# Design review: a nanobody against nitrogen regulatory protein P-II

Target, nitrogen regulatory protein P-II: MKLVIAIVQREDSNNLQRAFVKNDFRATKLATSGGFLSQGNTTFLIGCEDKKVDDVLKIIKQESRAREEIATPHMVSTGYEITQPLKITVGGATCFVVPVDEFKRF

Starting nanobody: EVKLVESGGGLVQPGGSLRLSCAASGFTFSSYNMGWYRQTPGKQRDLVADIMSSGIIHYGDSVKGRFTISRDNTKNTVYLQMNSLKPEDTAVYYCAADRLRGPYEEYWGQGTQVTVSS

The two are predicted to dock like this:
């Protein structure tokens, strides 16, 4: 048995959760205790059989892939604004695959 | 040398069918995940379908029920049967291979054009 720890951007967390449900993986989303700088990451814990780890990693990769999106800035600043669309990079994930010695449920 | 060679693209009318093939060489085919992705100009590559080395299959939502992915490990080939084609399916279709456990490895084919138009 393995535990996959996935750290993804908050923007991707809902899609990732839906993808885990759709593919019958049980994923636990860790609650974020907010700080005044509560930027941007959500952590999932996914327990699975060893042979399923590559499938879990593939789902994470697909739902959190790094990509460029077009953002149009508006209402920016004190007397000027950027009128051209900006390309920004969103997405990406960090994953750990951890062996599980024992799993218990009471 | 790793090679992925797509074939079977072309022009087809809406409602028609095409079968794409991707012949692979230069790696142990049965140990890799295989997939089909598509891209239209100015957009990111989207998952069409993948088939894991374990045999687990995933489809993109827009193609589910219309497309079927399969692999033949004895021929080192992955297939995409595309039925009930729509103009929205027009794209360059890429074959891809990856392995996510251990060192990450990812390979891509050159792409084959699929055009669905009257």
């Amino acid at each position: 048995m393995k535990l996959v720890i996935a750290i993804v951007q908050r923007e991707d967390s809902n899609n990732l959760q839906r993808a885990f449900v759709k593919n019958d993986f049980r994923a636990t989303k860790l609650a974020t205790s907010g700080g005044f700088l509560s930027q941007g990451n959500t952590t999932f814990l996914i327990g699975c059989e060893d042979k399923k780890v590559d499938d879990v990693l593939k789902i994470i990769k697909q739902e959190s892939r790094a990509r460029e999106e077009i953002a149009t800035p508006h209402m920016v600043s004190t007397g000027y604004e950027i009128t051209q669309p900006l390309k920004i990079t969103v997405g990406g994930a960090t994953c750990f695959v951890v062996p599980v010695d024992e799993f218990k449920r009471f | 040398e790793v090679k992925l060679v797509e074939s079977g693209g072309g022009l087809v009318q809406p409602g028609g069918s095409l079968r794409l093939s991707c012949a692979a060489s230069g790696f142990t085919f049965s140990s890799y995940n295989m997939g089909w992705y598509r891209q239209t100009p100015g957009k990111q590559r989207d998952l069409v379908a993948d088939i894991m080395s374990s045999g687990i299959i995933h489809y993109g939502d827009s193609v589910k029920g219309r497309f079927t992915i399969s692999r033949d490990n004895t021929k080192n080939t992955v297939y995409l049967q595309m039925n009930s084609l729509k103009p929205e399916d027009t794209a360059v279709y890429y074959c891809a291979a990856d392995r996510l456990r251990g060192p990450y490895e990812e390979y891509w084919g050159q792409g084959t054009q699929v055009t669905v138009s009257s």

The site centred on a helical stretch of the target that presents acidic Asp54 and Asp55, basic Lys58 and Lys61, polar Gln62 and nonpolar Val53 and Leu57. The starting binder met it with all three complementarity-determining regions (CDRs) and part of its framework. All structures and binding outcomes here were computed, and none was measured. Numbering is sequential along each chain and follows no antibody scheme.

## 1. Arg99Gly

Carrying Arg99Gly in CDR3, the binder was predicted to bind more weakly than the starting design. Arg99 had only grazed target Asp54, and the variant could not be placed reliably, so contacts do not explain the loss. Glycine may have made the loop too flexible.

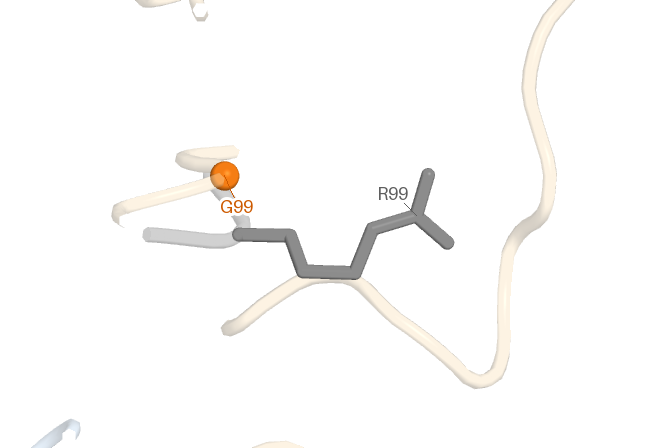
Arg99Gly, with the old side chain in gray and the new in orange; target residues, blue in other close-ups, are too distant to be drawn. Here and below, any dashes link polar atoms that lie close in one sampled model; a bond that most other predictions lack is treated as absent in the text.

## 2. Arg101Ser

In the Arg101Ser variant, the modelled hold on the target was about unchanged, and the starting design stayed. This CDR3 arginine had formed a salt bridge with target Asp50 but lay near the like charge of target Lys2. Serine shed both, kept the packing on target Val53 and the backbone hydrogen bond to Asp54, and added a side-chain bond to Asp54. With other polar contacts also exchanged, gains and losses apparently cancelled.

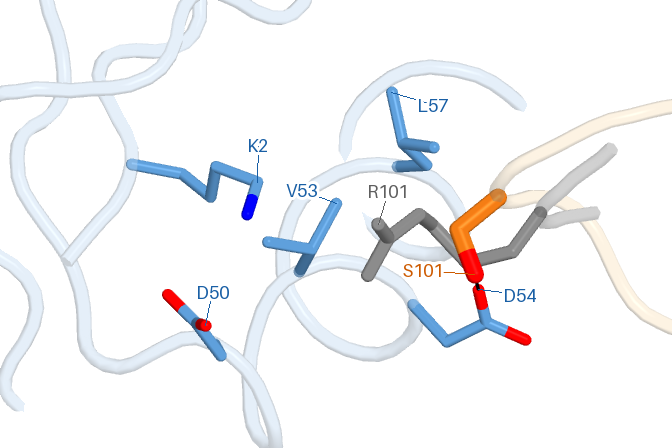
Arg101Ser beside target Lys2, Asp50, Val53 and Asp54.

## 3. His58Asn

Given His58Asn in CDR2, the binder was expected to bind much as before, so histidine remained. It had only brushed target Asn23, and asparagine found no lasting partner. Exchanging one loosely engaged polar side chain for another seemed to matter little.

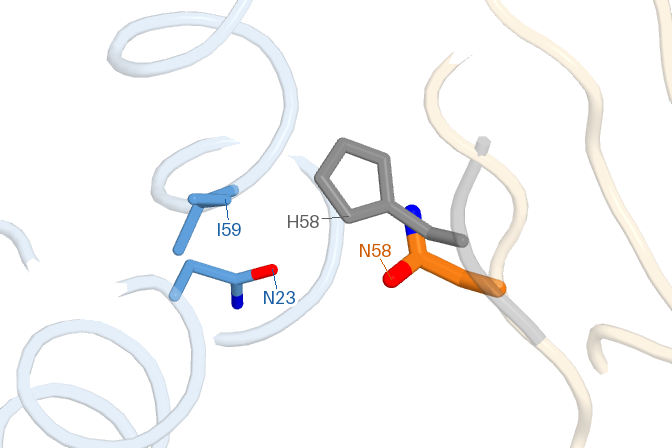
His58Asn with target Asn23 and Ile59.

## 4. Arg101Tyr

The Arg101Tyr variant was a keeper: predicted to bind better, it became the running best. Tyrosine gave up the salt bridge to target Asp50, retained the backbone bond to Asp54, and lay against target Lys2, Val53 and Val97. Elsewhere, the binder's own Asp50 engaged target Lys58 and Gln62, and binder Ser54 bonded to target Asp55. Since serine had removed the positive charge without benefit, the gain probably came from the ring covering a largely nonpolar patch.

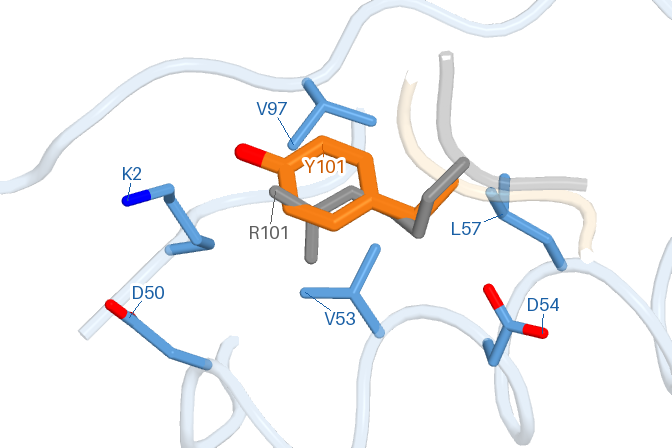
Arg101Tyr among target Lys2, Asp50, Val53, Asp54 and Val97.

## 5. Ser54Tyr

The computed result for Ser54Tyr in CDR2 was far weaker binding, and serine stayed. Its small hydroxyl side chain had hydrogen-bonded to target Asp55. The variant gave no dependable binding geometry, so it is only an inference that the ring was too bulky to fit or to preserve that bond.

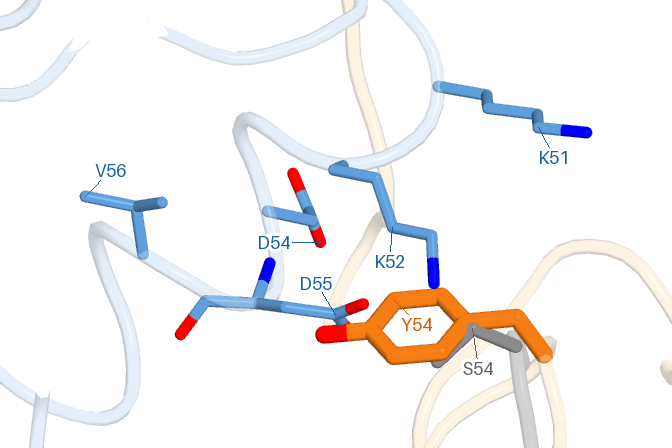
Ser54Tyr laid onto the earlier design's pose, near target Lys51, Lys52, Asp54 and Asp55.

## 6. Ile56Phe

With Ile56Phe in CDR2, the predicted interaction was stronger than that of the running best, and the substitution was carried forward. Isoleucine had rested on target Asp55, while phenylalanine also reached target Asn23. Binder Met52 gained packing against target Asp54 as well. The broader side chain may have filled out this edge of the interface.

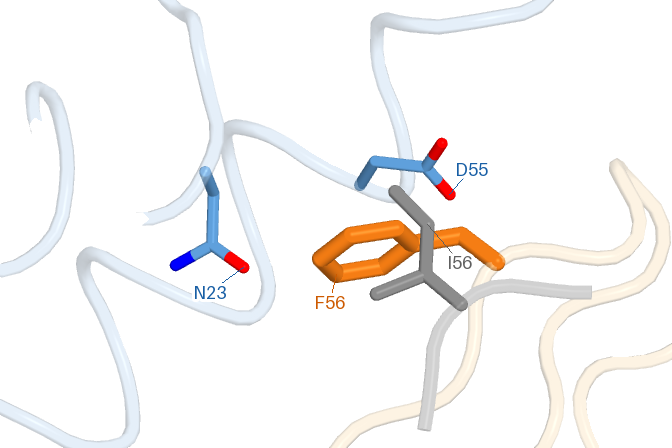
Ile56Phe with target Asn23 and Asp55.

## 7. Tyr101Lys

In the Tyr101Lys variant, the binder's predicted hold was far weaker, so tyrosine was retained. Lysine still touched target Val53 and kept the backbone bond to Asp54, but lost the packing on target Lys2 and Val97. A slender, charged chain probably covered this patch poorly, and may also have been unwelcome near Lys2.

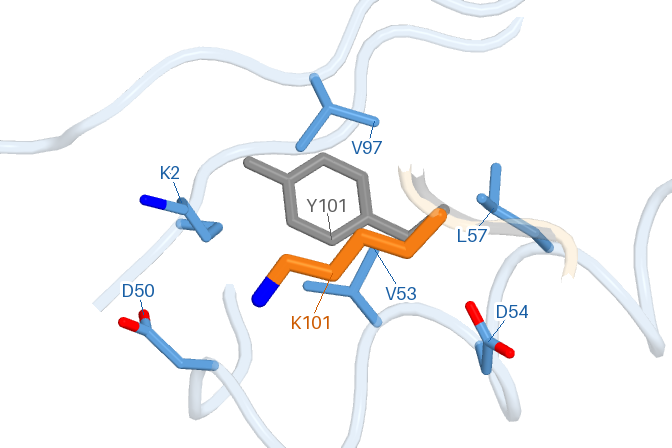
Tyr101Lys among target Lys2, Val53, Asp54 and Val97.

## 8. Met52Phe

Given Met52Phe in CDR2, the binder was expected to bind far worse, and the variant was dropped. Methionine had lain across target Asp54, Asp55 and Lys58. Phenylalanine exchanged Asp54 for target Ile59, while CDR3 contacts shifted and binder Tyr101 left target Lys2. Although new contacts appeared, the rigid ring may have disturbed a fit that flexible methionine allowed.

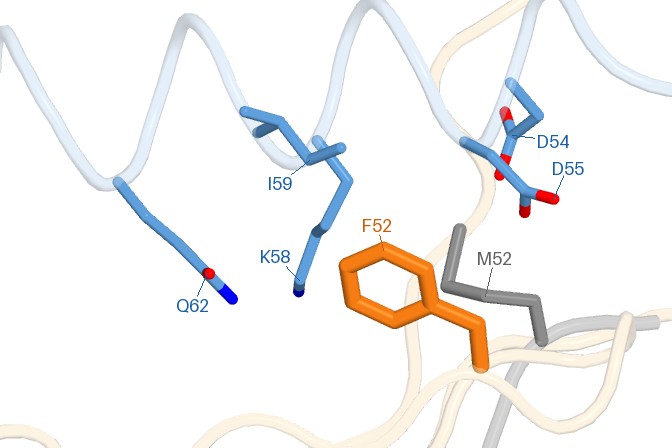
Met52Phe against target Asp54, Asp55, Lys58 and Ile59.

## 9. Asp98Gln

The Asp98Gln variant was one to drop, with weaker predicted binding. This CDR3 aspartate had formed a salt bridge with target Lys58, which neutral glutamine reduced to a hydrogen bond. Binder Tyr37 gained a bond to that lysine, while binder Asp50 lost its bond to target Gln62. Hydrogen bonding apparently could not replace the charge pairing.

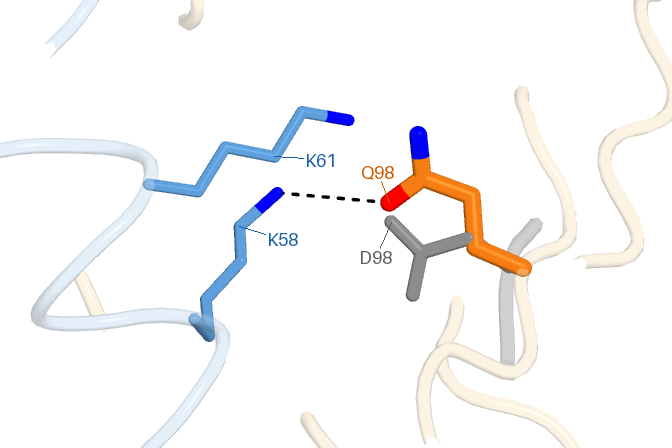
Asp98Gln with target Lys58 and Lys61.

## 10. His58Ile

For His58Ile, the computation gave tighter binding, and this variant became the running best. By this stage the histidine was hydrogen-bonded to target Gln62. Isoleucine instead packed against target Lys58 and Ile59, and binder Tyr37 picked up a bond to Gln62. Polar asparagine had brought no gain here earlier, which suggests that the benefit lay in nonpolar contact with Ile59 and the lysine's hydrocarbon stem.

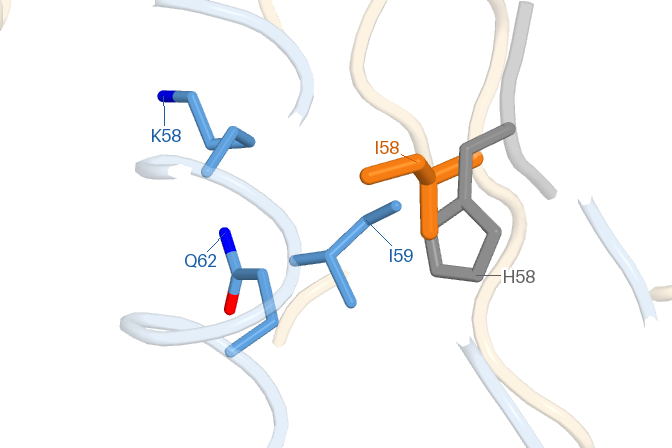
His58Ile beside target Lys58, Ile59 and Gln62.

## 11. Arg99Lys

Carrying Arg99Lys, the binder roughly matched the running best in predicted strength, and arginine stayed. Either side chain made only glancing contact with target Asp54. That lysine was tolerated where glycine was not fits a role in supporting the shape of CDR3.

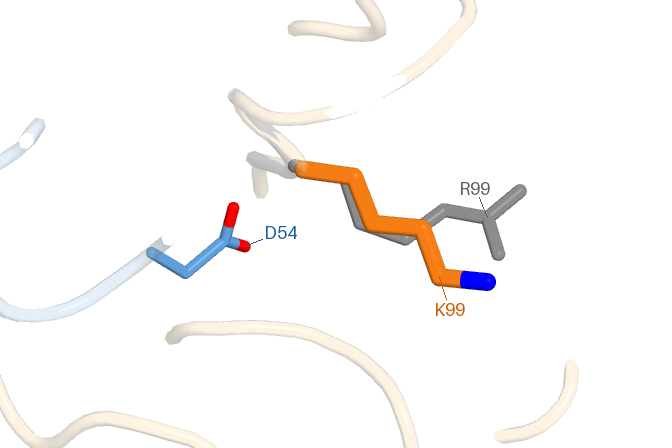
Arg99Lys near target Asp54.

## 12. Met52Leu

In the Met52Leu variant, the modelled hold was weaker, so methionine was kept. Leucine preserved packing on target Asp55 and Lys58 but, like phenylalanine, missed Asp54. A new salt bridge from binder Asp98 to target Lys61 did not make up the difference. The position seemed to need methionine's unbranched reach as well as its nonpolar character.

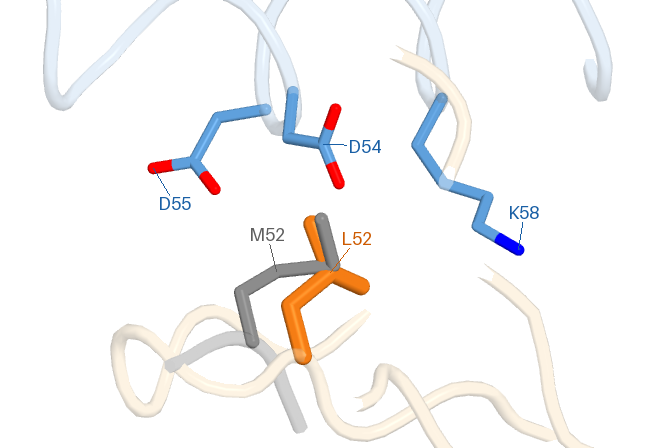
Met52Leu against target Asp54, Asp55 and Lys58.

## 13. Leu100Val

Given Leu100Val in CDR3, the binder was expected to bind far worse, and leucine remained. Valine kept the backbone bond to target Asp54 and the packing on Leu57, but no longer reached target Lys58. Binder Asp50 also lost its packing on that lysine, and binder Tyr101 lost target Lys2. The shorter side chain may thus have unsettled its neighbours too.

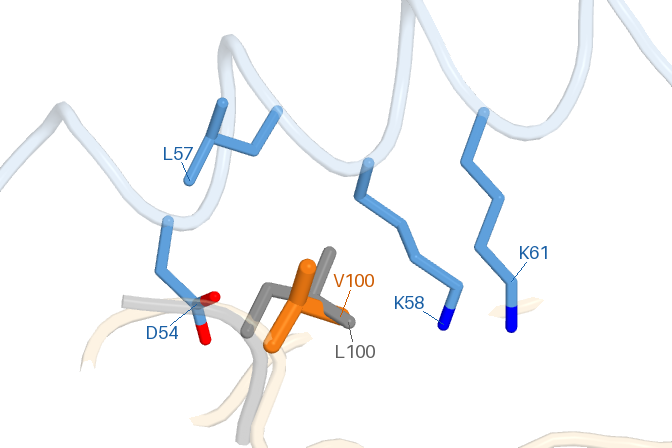
Leu100Val with target Asp54, Leu57, Lys58 and Lys61.

## 14. Phe56Ile

The Phe56Ile variant brought no clear gain or loss in predicted binding, and phenylalanine stayed. The ring had by now come to touch target Ile59 as well as Asn23 and Asp55. Isoleucine lacked the Ile59 contact but this time reached Asn23. The ring's earlier advantage therefore seemed to depend on context, perhaps fading once binder Ile58 was packing nearby.

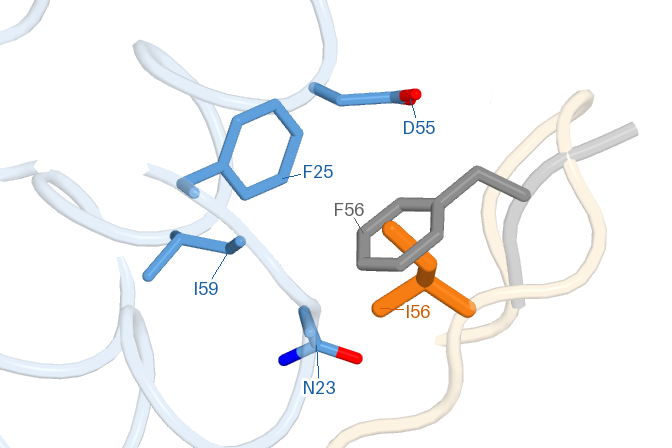
Phe56Ile among target Asn23, Phe25, Asp55 and Ile59.

## 15. Leu100His

The computed result for Leu100His was far weaker binding, and the substitution was discarded. Histidine retained the backbone bond to target Asp54 and the contact with Leu57, but leaned on target Lys61 in place of Lys58. Like valine, it lost the Lys58 packing, and its flat polar ring was probably a poorer partner for Leu57.

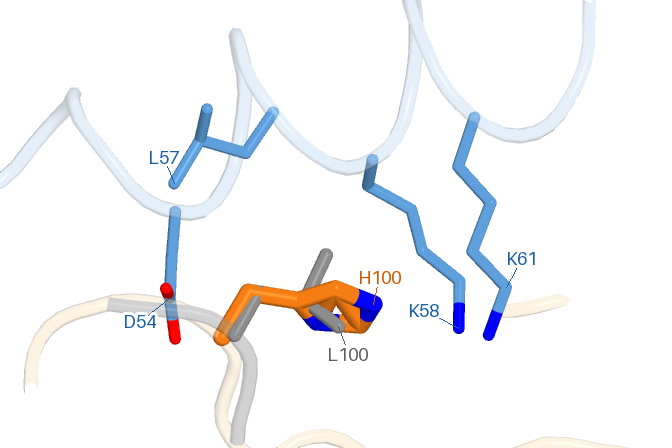
Leu100His with target Asp54, Leu57, Lys58 and Lys61.

## 16. Asn33Tyr

With Asn33Tyr in CDR1, the predicted interaction was far weaker than that of the running best, which stood. Asparagine had hydrogen-bonded to target Asp54. No trustworthy placement emerged for the variant, leaving the cause uncertain, though a large ring could have crowded the binder residues gathered around Asp54.

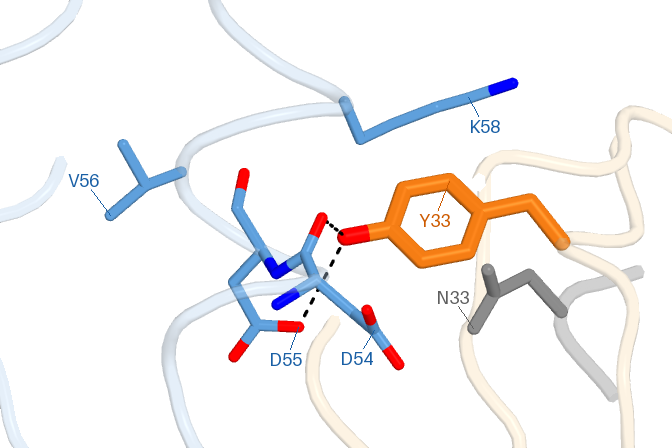
Asn33Tyr near target Asp54, Asp55, Val56 and Lys58.

## The best design and what the target wants

The best design combined Ile56Phe, His58Ile and Arg101Tyr: EVKLVESGGGLVQPGGSLRLSCAASGFTFSSYNMGWYRQTPGKQRDLVADIMSSGFIIYGDSVKGRFTISRDNTKNTVYLQMNSLKPEDTAVYYCAADRLYGPYEEYWGQGTQVTVSS

It was predicted to bind far better than the starting nanobody, with moderate confidence in the modelled interface.

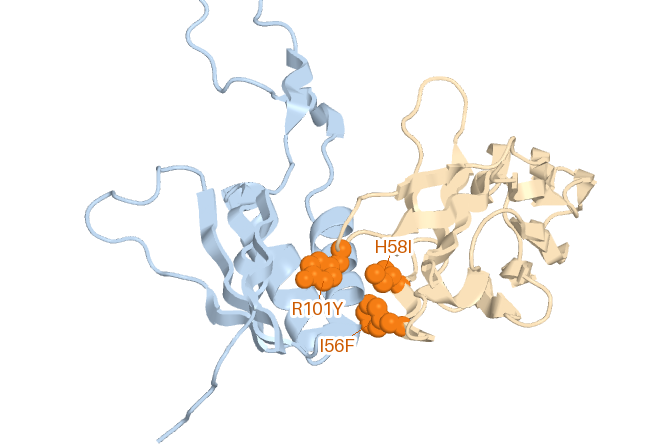
The final complex, with the target in pale blue, the binder in pale orange, and Ile56Phe, His58Ile and Arg101Tyr as orange spheres.

The predictions favor a binder that keeps a closely fitted core around target Asp54, Asp55 and Lys58. On the binder, that means small hydrogen-bonding side chains at 33 and 54, flexible methionine at 52, an acid at 98, and leucine at 100 to span target Leu57 and Lys58. Binder Asp50 and Glu106 also paired with target Lys58 and Lys61 respectively, but were never varied.

Around that core, the predictions favor added packing: tyrosine at binder position 101 over target Lys2, Val53 and Val97, and isoleucine at binder position 58 against target Lys58 and Ile59. With those in place, binder position 56 accepted phenylalanine or isoleucine, and 99 accepted arginine or lysine. The binder changes to avoid, on these predictions, are bulky rings at 33, 52 or 54, leucine at 52, loss of the charge at 98, glycine at 99, a shorter or polar residue at 100, and lysine at 101.